User: This site on a bacterial helix-turn-helix protein mixes charged side chains with small nonpolar patches and exposed backbone. How can an antibody Fv cover the patches while satisfying the polar groups around them?

The target: MTISDEKFKIALARSGLTIGQAAERAGISRQRYAMILNQKNVTPQALGKIARSLGVDVTEIIDAKFIVTENNN

The starting Fv: VH: QVQLQQPGTDLVKPGASVKLSCKASGYTFTGRFMHWVKQRPGQGLEWIGNIYAEDGYINQNEKFKNKATLTVDKSSSTAYMHLSSLTSEDSAVYYCAIYGAESSYWGQGTTLTVSS VL: DIVMTQSQKFMSTSVGDRVSVTCKASQNVGNLLAWYQQKPGQSPKALIYSASNRYSGVPDRFTGSGSGTDFTLTISDVQSEDLTEYFCEQFDSGTLTFGGGTKLEIK

Predicted structure:
């Protein structure tokens, strides 16, 4: 899975946090936080830390092609 | 699906306090910021602040720091806003809301009336 | 605080017309601007995020444009249900601020 740069920027702005504050809330260094944002294959655990640090669900920050659509009757 | 349930109305006396509630469902409550917004009749919207449900971290509009206190109860998935020293200026609709990059969910609002 | 100004409080239009609602920020907010619709007695409904992106389920007739300080919400082929109030919101700074609103009325 990859993190969408645009969705991340929006979610960070909506949280009111700086990127350093978001990293602190994720319990990781700013450098590691930035590395996760640029990874081609983010682990579910790393993705969860990023989403939680921003107060959003993981589907709000991943690229649309990785989003599982819920069943429509 | 995401739902934010707010009581429809509350009537209080000047000088009193009130605790407004917002019960959340349909998402992981502890993983989201809950926002509070005030709307006075004919005057538009003012952002009060937000609270992160997991740890109670607060970002708050300086205008409201001595008026509003934000809390959460994780066990009931409910956010609260305590308003103190009520005056007629506090009569408004108060919304809770959550935001994401591509999502926006609002409660139906609580109409607070502070009688003169 | 960033002041969001909607200079027109009321605008008259007709069903089928094209109307544009404007919003000006007191400082550069990039594209971190949203548009909302609010009908009487209802909570705000989000239409546009990041100045130009429609939320899911928002009709194609709603188009957002602009960046920096000057923003526009354009409604093409106005429908009767569109004759209500619209306001902008900036979320660039830590304190979110809203425009005063623009009410669309039947001509």
């Amino acid at each position: 899975m990859t993190i969408s740069d645009e969705k991340f920027k929006i979610a960070l702005a909506r949280s009111g946090l700086t990127i350093g504050q978001a990293a602190e809330r994720a319990g990781i260094s700013r450098q590691r936080y930035a590395m996760i944002l640029n990874q081609k294959n983010v682990t579910p655990q790393a993705l969860g830390k990023i989403a939680r640090s921003l107060g959003v669900d993981v589907t709000e920050i991943i690229d649309a092609k990785f989003i599982v659509t819920e069943n429509n009757n | 699906q995401v739902q934010l349930q707010q009581p429809g109305t509350d009537l209080v006396k000047p000088g009193a306090s009130v605790k407004l509630s917002c019960k959340a469902s349909g998402y992981t409550f502890t993983g989201r910021f809950m926002h509070w917004v005030k709307q006075r009749p004919g005057q538009g919207l003012e952002w009060i602040g937000n609270i992160y449900a997991e740890d109670g971290y607060i970002n708050q509009n300086e205008k409201f720091k001595n008026k509003a206190t934000l809390t959460v109860d994780k066990s009931s998935s409910t956010a609260y806003m305590h308003l103190s020293s009520l005056t007629s200026e506090d009569s408004a609709v108060y919304y809770c809301a959550i935001y994401g990059a591509e999502s926006s969910y609002w409660g139906q609002g609580t109409t607070l009336t502070v009688s003169s | 605080d960033i002041v969001m100004t909607q200079s027109q409080k009321f605008m008259s239009t007709s069903v089928g017309d094209r109307v544009s609602v404007t919003c000006k920020a007191s400082q550069n907010v990039g594209n971190l601007l949203a548009w909302y619709q609010q009908k009487p007695g209802q909570s705000p409904k989000a239409l546009i995020y990041s100045a130009s992106n429609r939320y899911s389920g928002v009709p194609d007739r709603f188009t957002g444009s602009g960046s920096g300080t000057d923003f526009t919400l354009t409604i093409s082929d106005v429908q009767s249900e569109d004759l209500t109030e619209y306001f902008c919101e900036q979320f660039d700074s830590g304190t979110l601020t809203f425009g005063g609103g623009t009410k669309l009325e039947i001509k």

Model: It has to match both shape and charge, which we can examine mutant by mutant. All structures and binding effects here are computed, not measured. Numbering runs sequentially along each chain, and residues not marked heavy or light are the target's.

User: Heavy A101, in CDR-H3, rests against K7 and I10, and its backbone hydrogen-bonds to E60. Would A101V improve predicted binding?

Model: Yes, greatly, according to the prediction, making this the current lead. Valine keeps those contacts and also packs against A11 and E60. Filling that space probably outweighs the loss of heavy E102's backbone bond to E60.

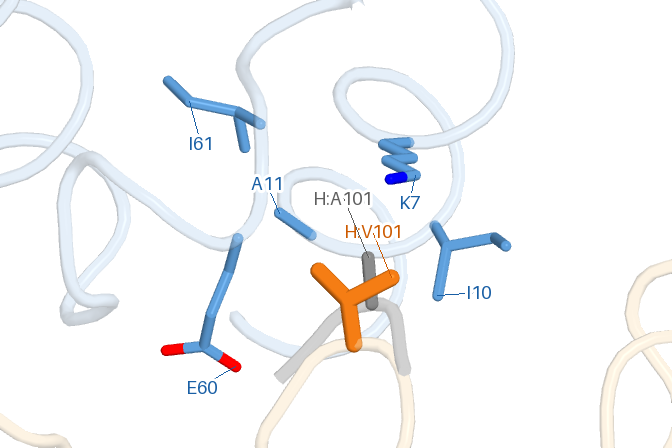
Heavy A101V near K7, I10, A11 and E60, with the old side chain gray, the new one orange and target residues blue. Each close-up shows one of several predicted models, with close polar atoms joined by dashes; the text counts only contacts that most of the models share.

User: Heavy F33, in CDR-H1, covers S15, L17, L54 and G55. Is the F33W mutant predicted to bind more weakly or more strongly?

Model: Probably neither, so phenylalanine stays. Tryptophan still covers S15 and L17, but trades packing on L54 and G55 for a hydrogen bond to L54's backbone, apparently an even exchange.

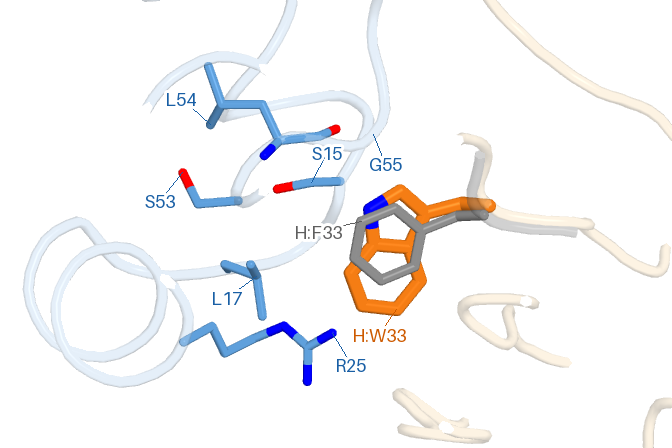
Heavy F33W beside S15, L17, L54 and G55.

User: Is heavy F33S an upgrade when paired with light A34Y, in CDR-L1, where alanine grazes R14?

Model: No, it's a large predicted downgrade. Serine only skims G55, while tyrosine reaches I10. Uncovering the leucine patch is a plausible cause, though the tyrosine could also contribute.

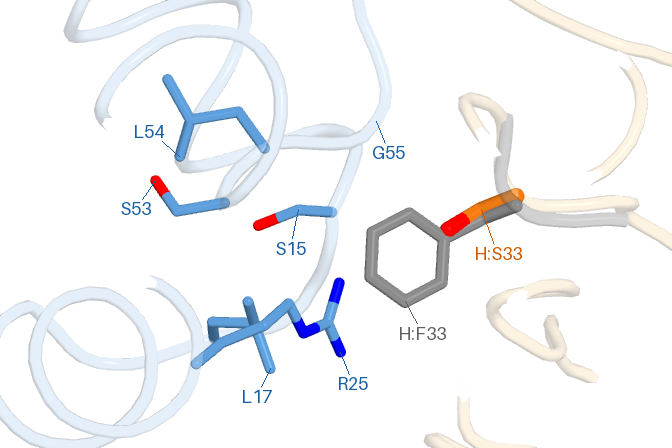
Heavy F33S beside S15, L17, L54 and G55.

User: Heavy Y52, in CDR-H2, lies against R25 and G55 and hydrogen-bonds to R52's backbone. Is Y52N expected to bind any differently?

Model: Yes, more strongly in the prediction, and it becomes the current lead. Asparagine only brushes R52, and heavy N59 moves its hydrogen bond from S15's backbone to G16's. The contacts don't readily explain the gain; perhaps a smaller residue lets the loop settle better.

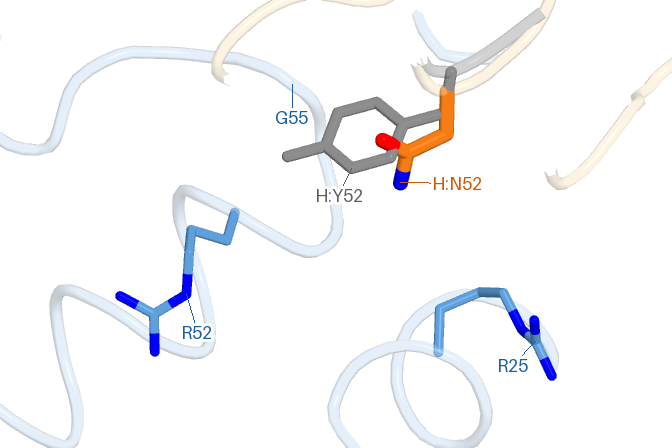
Heavy Y52N near R25, R52 and G55.

User: In the same loop, heavy Y57 leans on L17 and R25. Does modelled binding get worse or better with Y57T?

Model: Most likely neither, so tyrosine stays. Threonine hydrogen-bonds to R25, which may offset losing both the ring's packing and heavy D55's salt bridge to R25.

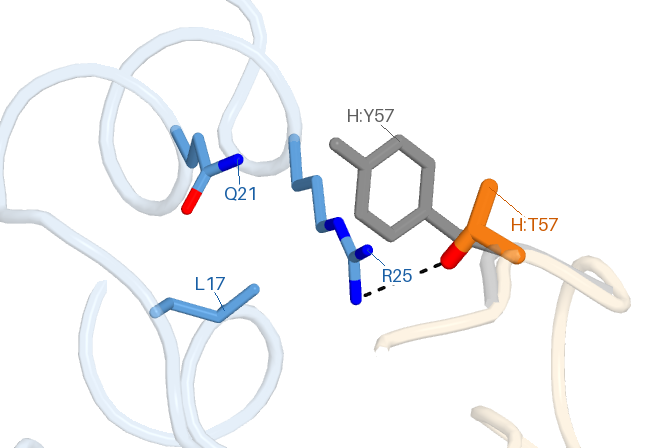
Heavy Y57T near L17, Q21 and R25.

User: Heavy R32, in CDR-H1, now forms a salt bridge with E60, and light G94, in CDR-L3, grazes G16. Would heavy R32G with light G94V help?

Model: Probably not; the prediction is far worse. The bridge disappears and valine adds no packing. Despite new hydrogen bonds to R25 and Q21, heavy F33 leaves L54, heavy N50 loses S15's backbone, and heavy N59 slips back from G16 to S15. The missing charge may matter, but neither change is isolated.

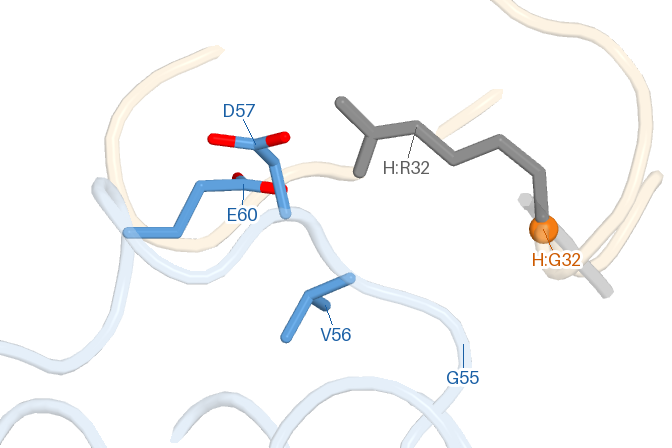
Heavy R32G near G55, V56, D57 and E60.

User: Heavy E102, in CDR-H3, now only skims K7 and E60. Is E102A with light G94I, replacing that glycine by G16, expected to bind more weakly or more strongly?

Model: Much more weakly, the prediction says. Alanine has no lasting contact, isoleucine merely grazes G16, and heavy F33 leaves L17. Heavy N50 and N59 shift just as they do with light G94V, hinting that a beta-branched residue there disturbs the fit, though losing the glutamate could matter too.

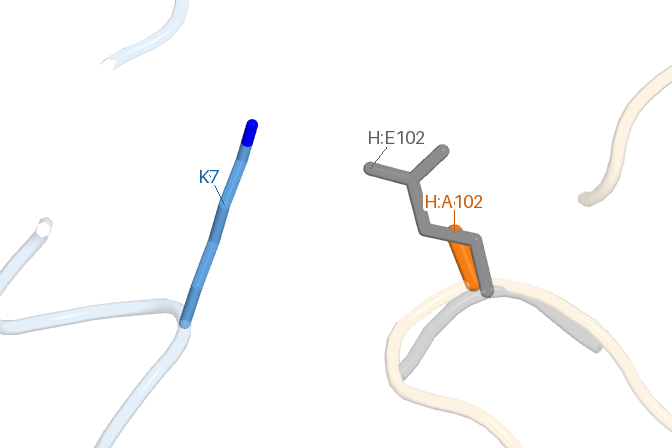
Heavy E102A near K7.

User: Heavy N52 brushes R52, and light L96, in CDR-L3, brushes R14. Is heavy N52A with light L96F an upgrade?

Model: Yes, a predicted upgrade, and both changes enter the current lead. Phenylalanine packs against A13, R14 and G16, while alanine just skims R25. Heavy F33 also reaches R25, and heavy E54 forms a salt bridge with R52. The ring's broader coverage may help, but the credit can't be divided.

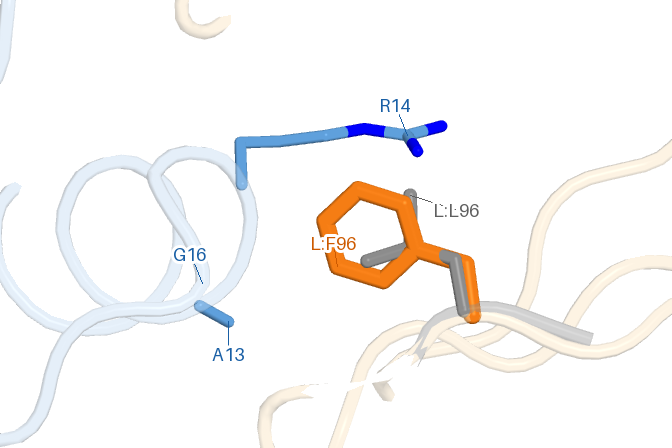
Light L96F beside A13, R14 and G16.

User: Heavy F33 now spans S15, L17, R25, L54 and G55, with heavy Y57 on L17 and R25. Is F33W plus Y57F predicted to bind any differently?

Model: Yes, more weakly, by the prediction. Phenylalanine keeps tyrosine's contacts, but tryptophan lets go of S15. The larger ring may suit this lead less well, although the pairing leaves that uncertain.

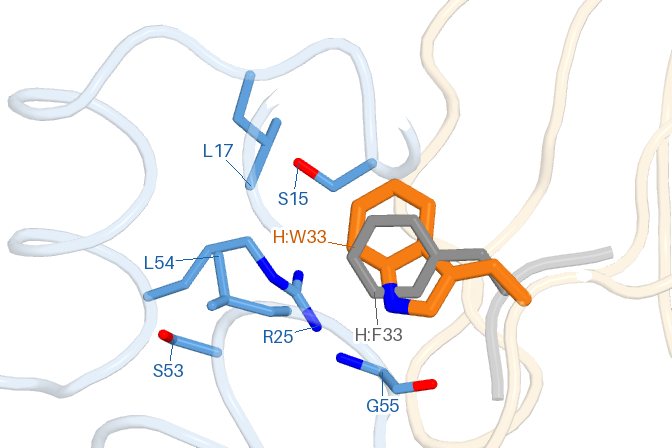
Heavy F33W beside S15, L17, R25, L54 and G55.

User: Heavy R32 still pairs with E60, and light G94 still grazes G16. Does computed binding get worse or better with heavy R32K and light G94Y?

Model: Most likely neither, so the lead stands. Lysine preserves the bridge and tyrosine packs on L17 and T18, but heavy E54 loses its bridge to R52. Either positive residue seems able to serve E60, and light position 94 evidently can hold something larger than glycine.

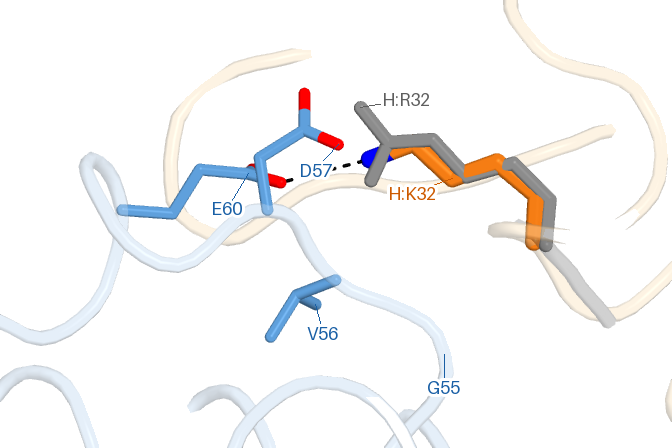
Heavy R32K near G55, V56, D57 and E60.

User: Heavy N59, in CDR-H2, nestles against G16 and bonds to its backbone, while light A34 skims R14. Would heavy N59S with light A34K improve things?

Model: Probably not; it looks worse as modelled. Serine loses the bond, and lysine puts a positive charge beside R14. Light Y36 loses its hydrogen bond to R14, light Y49 leaves I10, and light F96 leaves A13. Repulsion is a likely contributor, possibly along with the shorter serine.

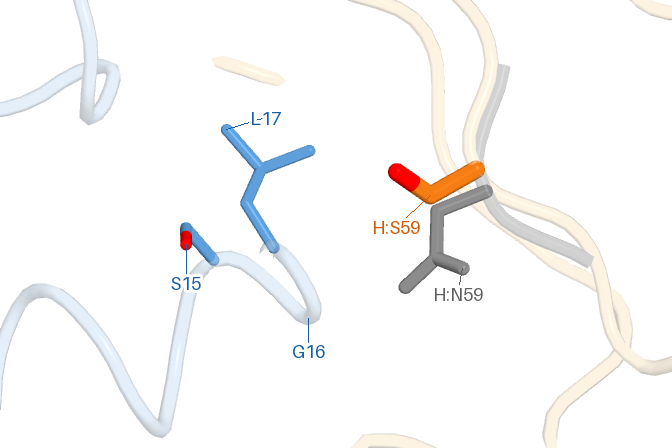
Heavy N59S near S15, G16 and L17.

User: Light E89, in CDR-L3, forms a salt bridge with R14. Would E89D be predicted to bind more weakly or more strongly?

Model: The prediction is roughly equal, so glutamate stays. Aspartate keeps the bridge, though light F96 slips off A13. Charge seems to count for more than length here.

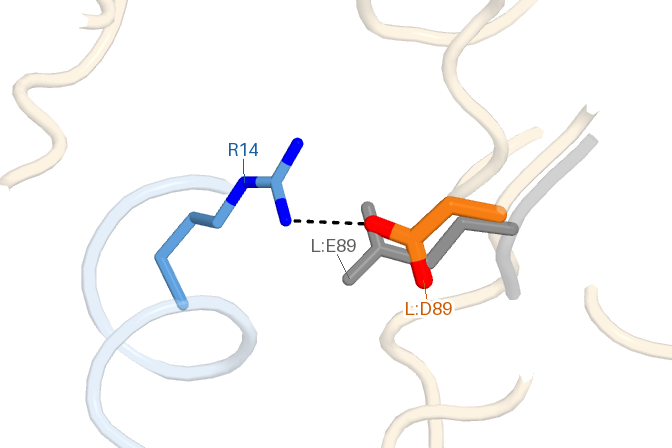
Light E89D beside R14.

User: Heavy N50, in CDR-H2, hydrogen-bonds to S15's backbone. Is N50T an upgrade?

Model: No, it's a predicted sideways move, and isn't kept. Threonine only brushes S15, and light F96 again leaves A13, suggesting that neither interaction is essential.

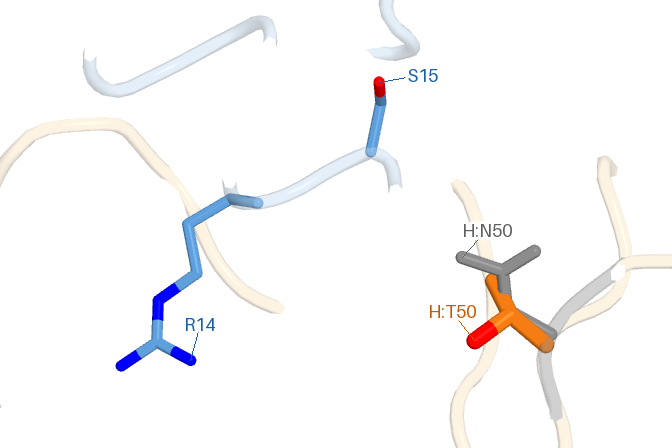
Heavy N50T near R14 and S15.

User: Heavy E54, in CDR-H2, lies against R52 and pairs with its charge. Is E54L expected to bind any differently?

Model: Essentially no differently, as modelled, so glutamate stays. Leucine makes only glancing contact with R52. The bridge may be worth little because water competes for both charges.

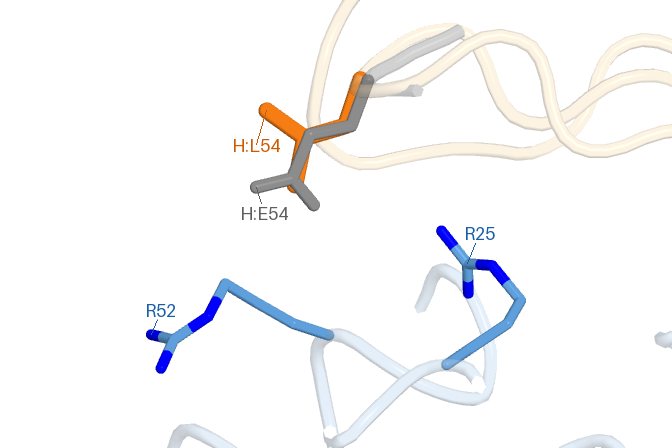
Heavy E54L near R25 and R52.

User: With heavy F33 across the leucine patch and heavy Y57 on L17 and R25, does predicted binding get worse or better with F33W plus Y57R?

Model: Worse, most likely. Tryptophan loses S15 and L54. Arginine gains a salt bridge to E24, but leaves L17 and sits against the like-charged R25. Poorer packing and repulsion could both play a part.

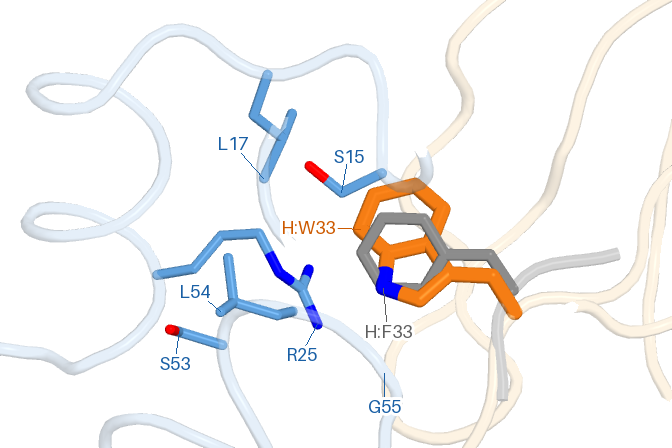
Heavy F33W beside S15, L17, R25, L54 and G55.

User: Would heavy Y57F alone, removing the hydroxyl from that ring on L17 and R25, improve modelled binding?

Model: Probably not; it looks unchanged, and isn't kept. Phenylalanine holds both contacts and adds Q21, so the hydroxyl seems dispensable. This points to tryptophan, alone or in combination, as the liability in heavy F33W plus Y57F.

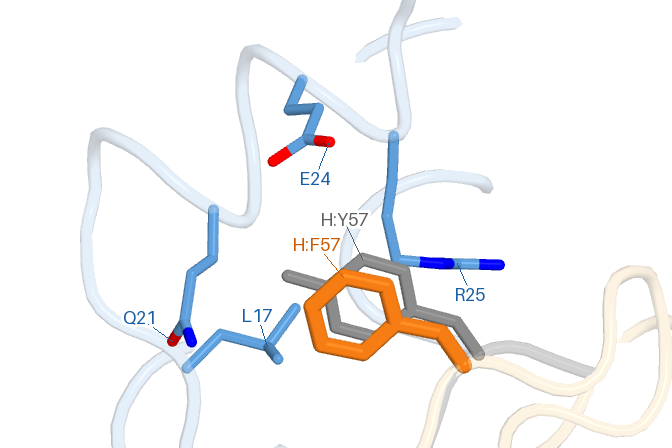
Heavy Y57F near L17, Q21, E24 and R25.

User: Which design comes out best, and what does this target want?

Model: The best carries heavy A101V, heavy Y52A (by way of asparagine) and light L96F. It is predicted to bind far better than the start, with a confidently modelled interface.

Its sequence: VH: QVQLQQPGTDLVKPGASVKLSCKASGYTFTGRFMHWVKQRPGQGLEWIGNIAAEDGYINQNEKFKNKATLTVDKSSSTAYMHLSSLTSEDSAVYYCAIYGVESSYWGQGTTLTVSS VL: DIVMTQSQKFMSTSVGDRVSVTCKASQNVGNLLAWYQQKPGQSPKALIYSASNRYSGVPDRFTGSGSGTDFTLTISDVQSEDLTEYFCEQFDSGTFTFGGGTKLEIK

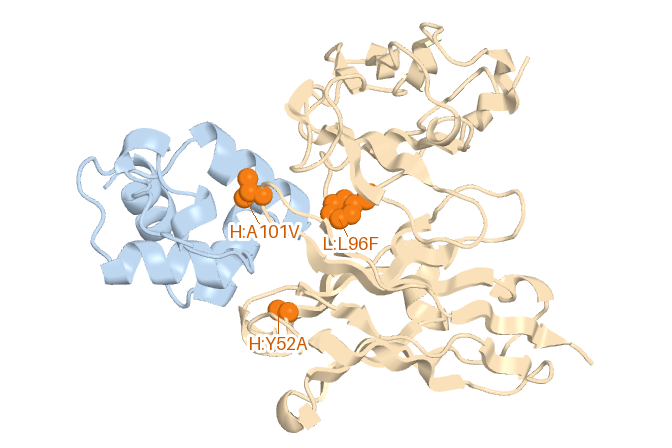
The whole final complex, with the target pale blue, the binder pale orange and side chains that differ from the start as orange spheres.

The predictions favor snug nonpolar packing: valine at heavy 101 against K7, I10 and A11, and phenylalanine at heavy 33 over L17 and L54. They also favor a residue smaller than tyrosine at heavy 52 and, as part of a paired change, phenylalanine at light 96.

R14 is modelled among the rings of heavy Y99 and light F91 and F96, held by light Y36 and an acid of either length at light 89. The favored designs also keep a positive residue at heavy 32 for E60 and asparagine at heavy 59 for the backbone near G16. Heavy 50, 54 and 57 tolerate the single changes tried on these leads.

What to avoid is less certain, because it comes from paired changes. The predictions lean against positive charges beside R14 or R25, serine or tryptophan at heavy 33, stripping the charge from heavy 32 or 102, bulky residues at light 34, and beta-branched ones at light 94.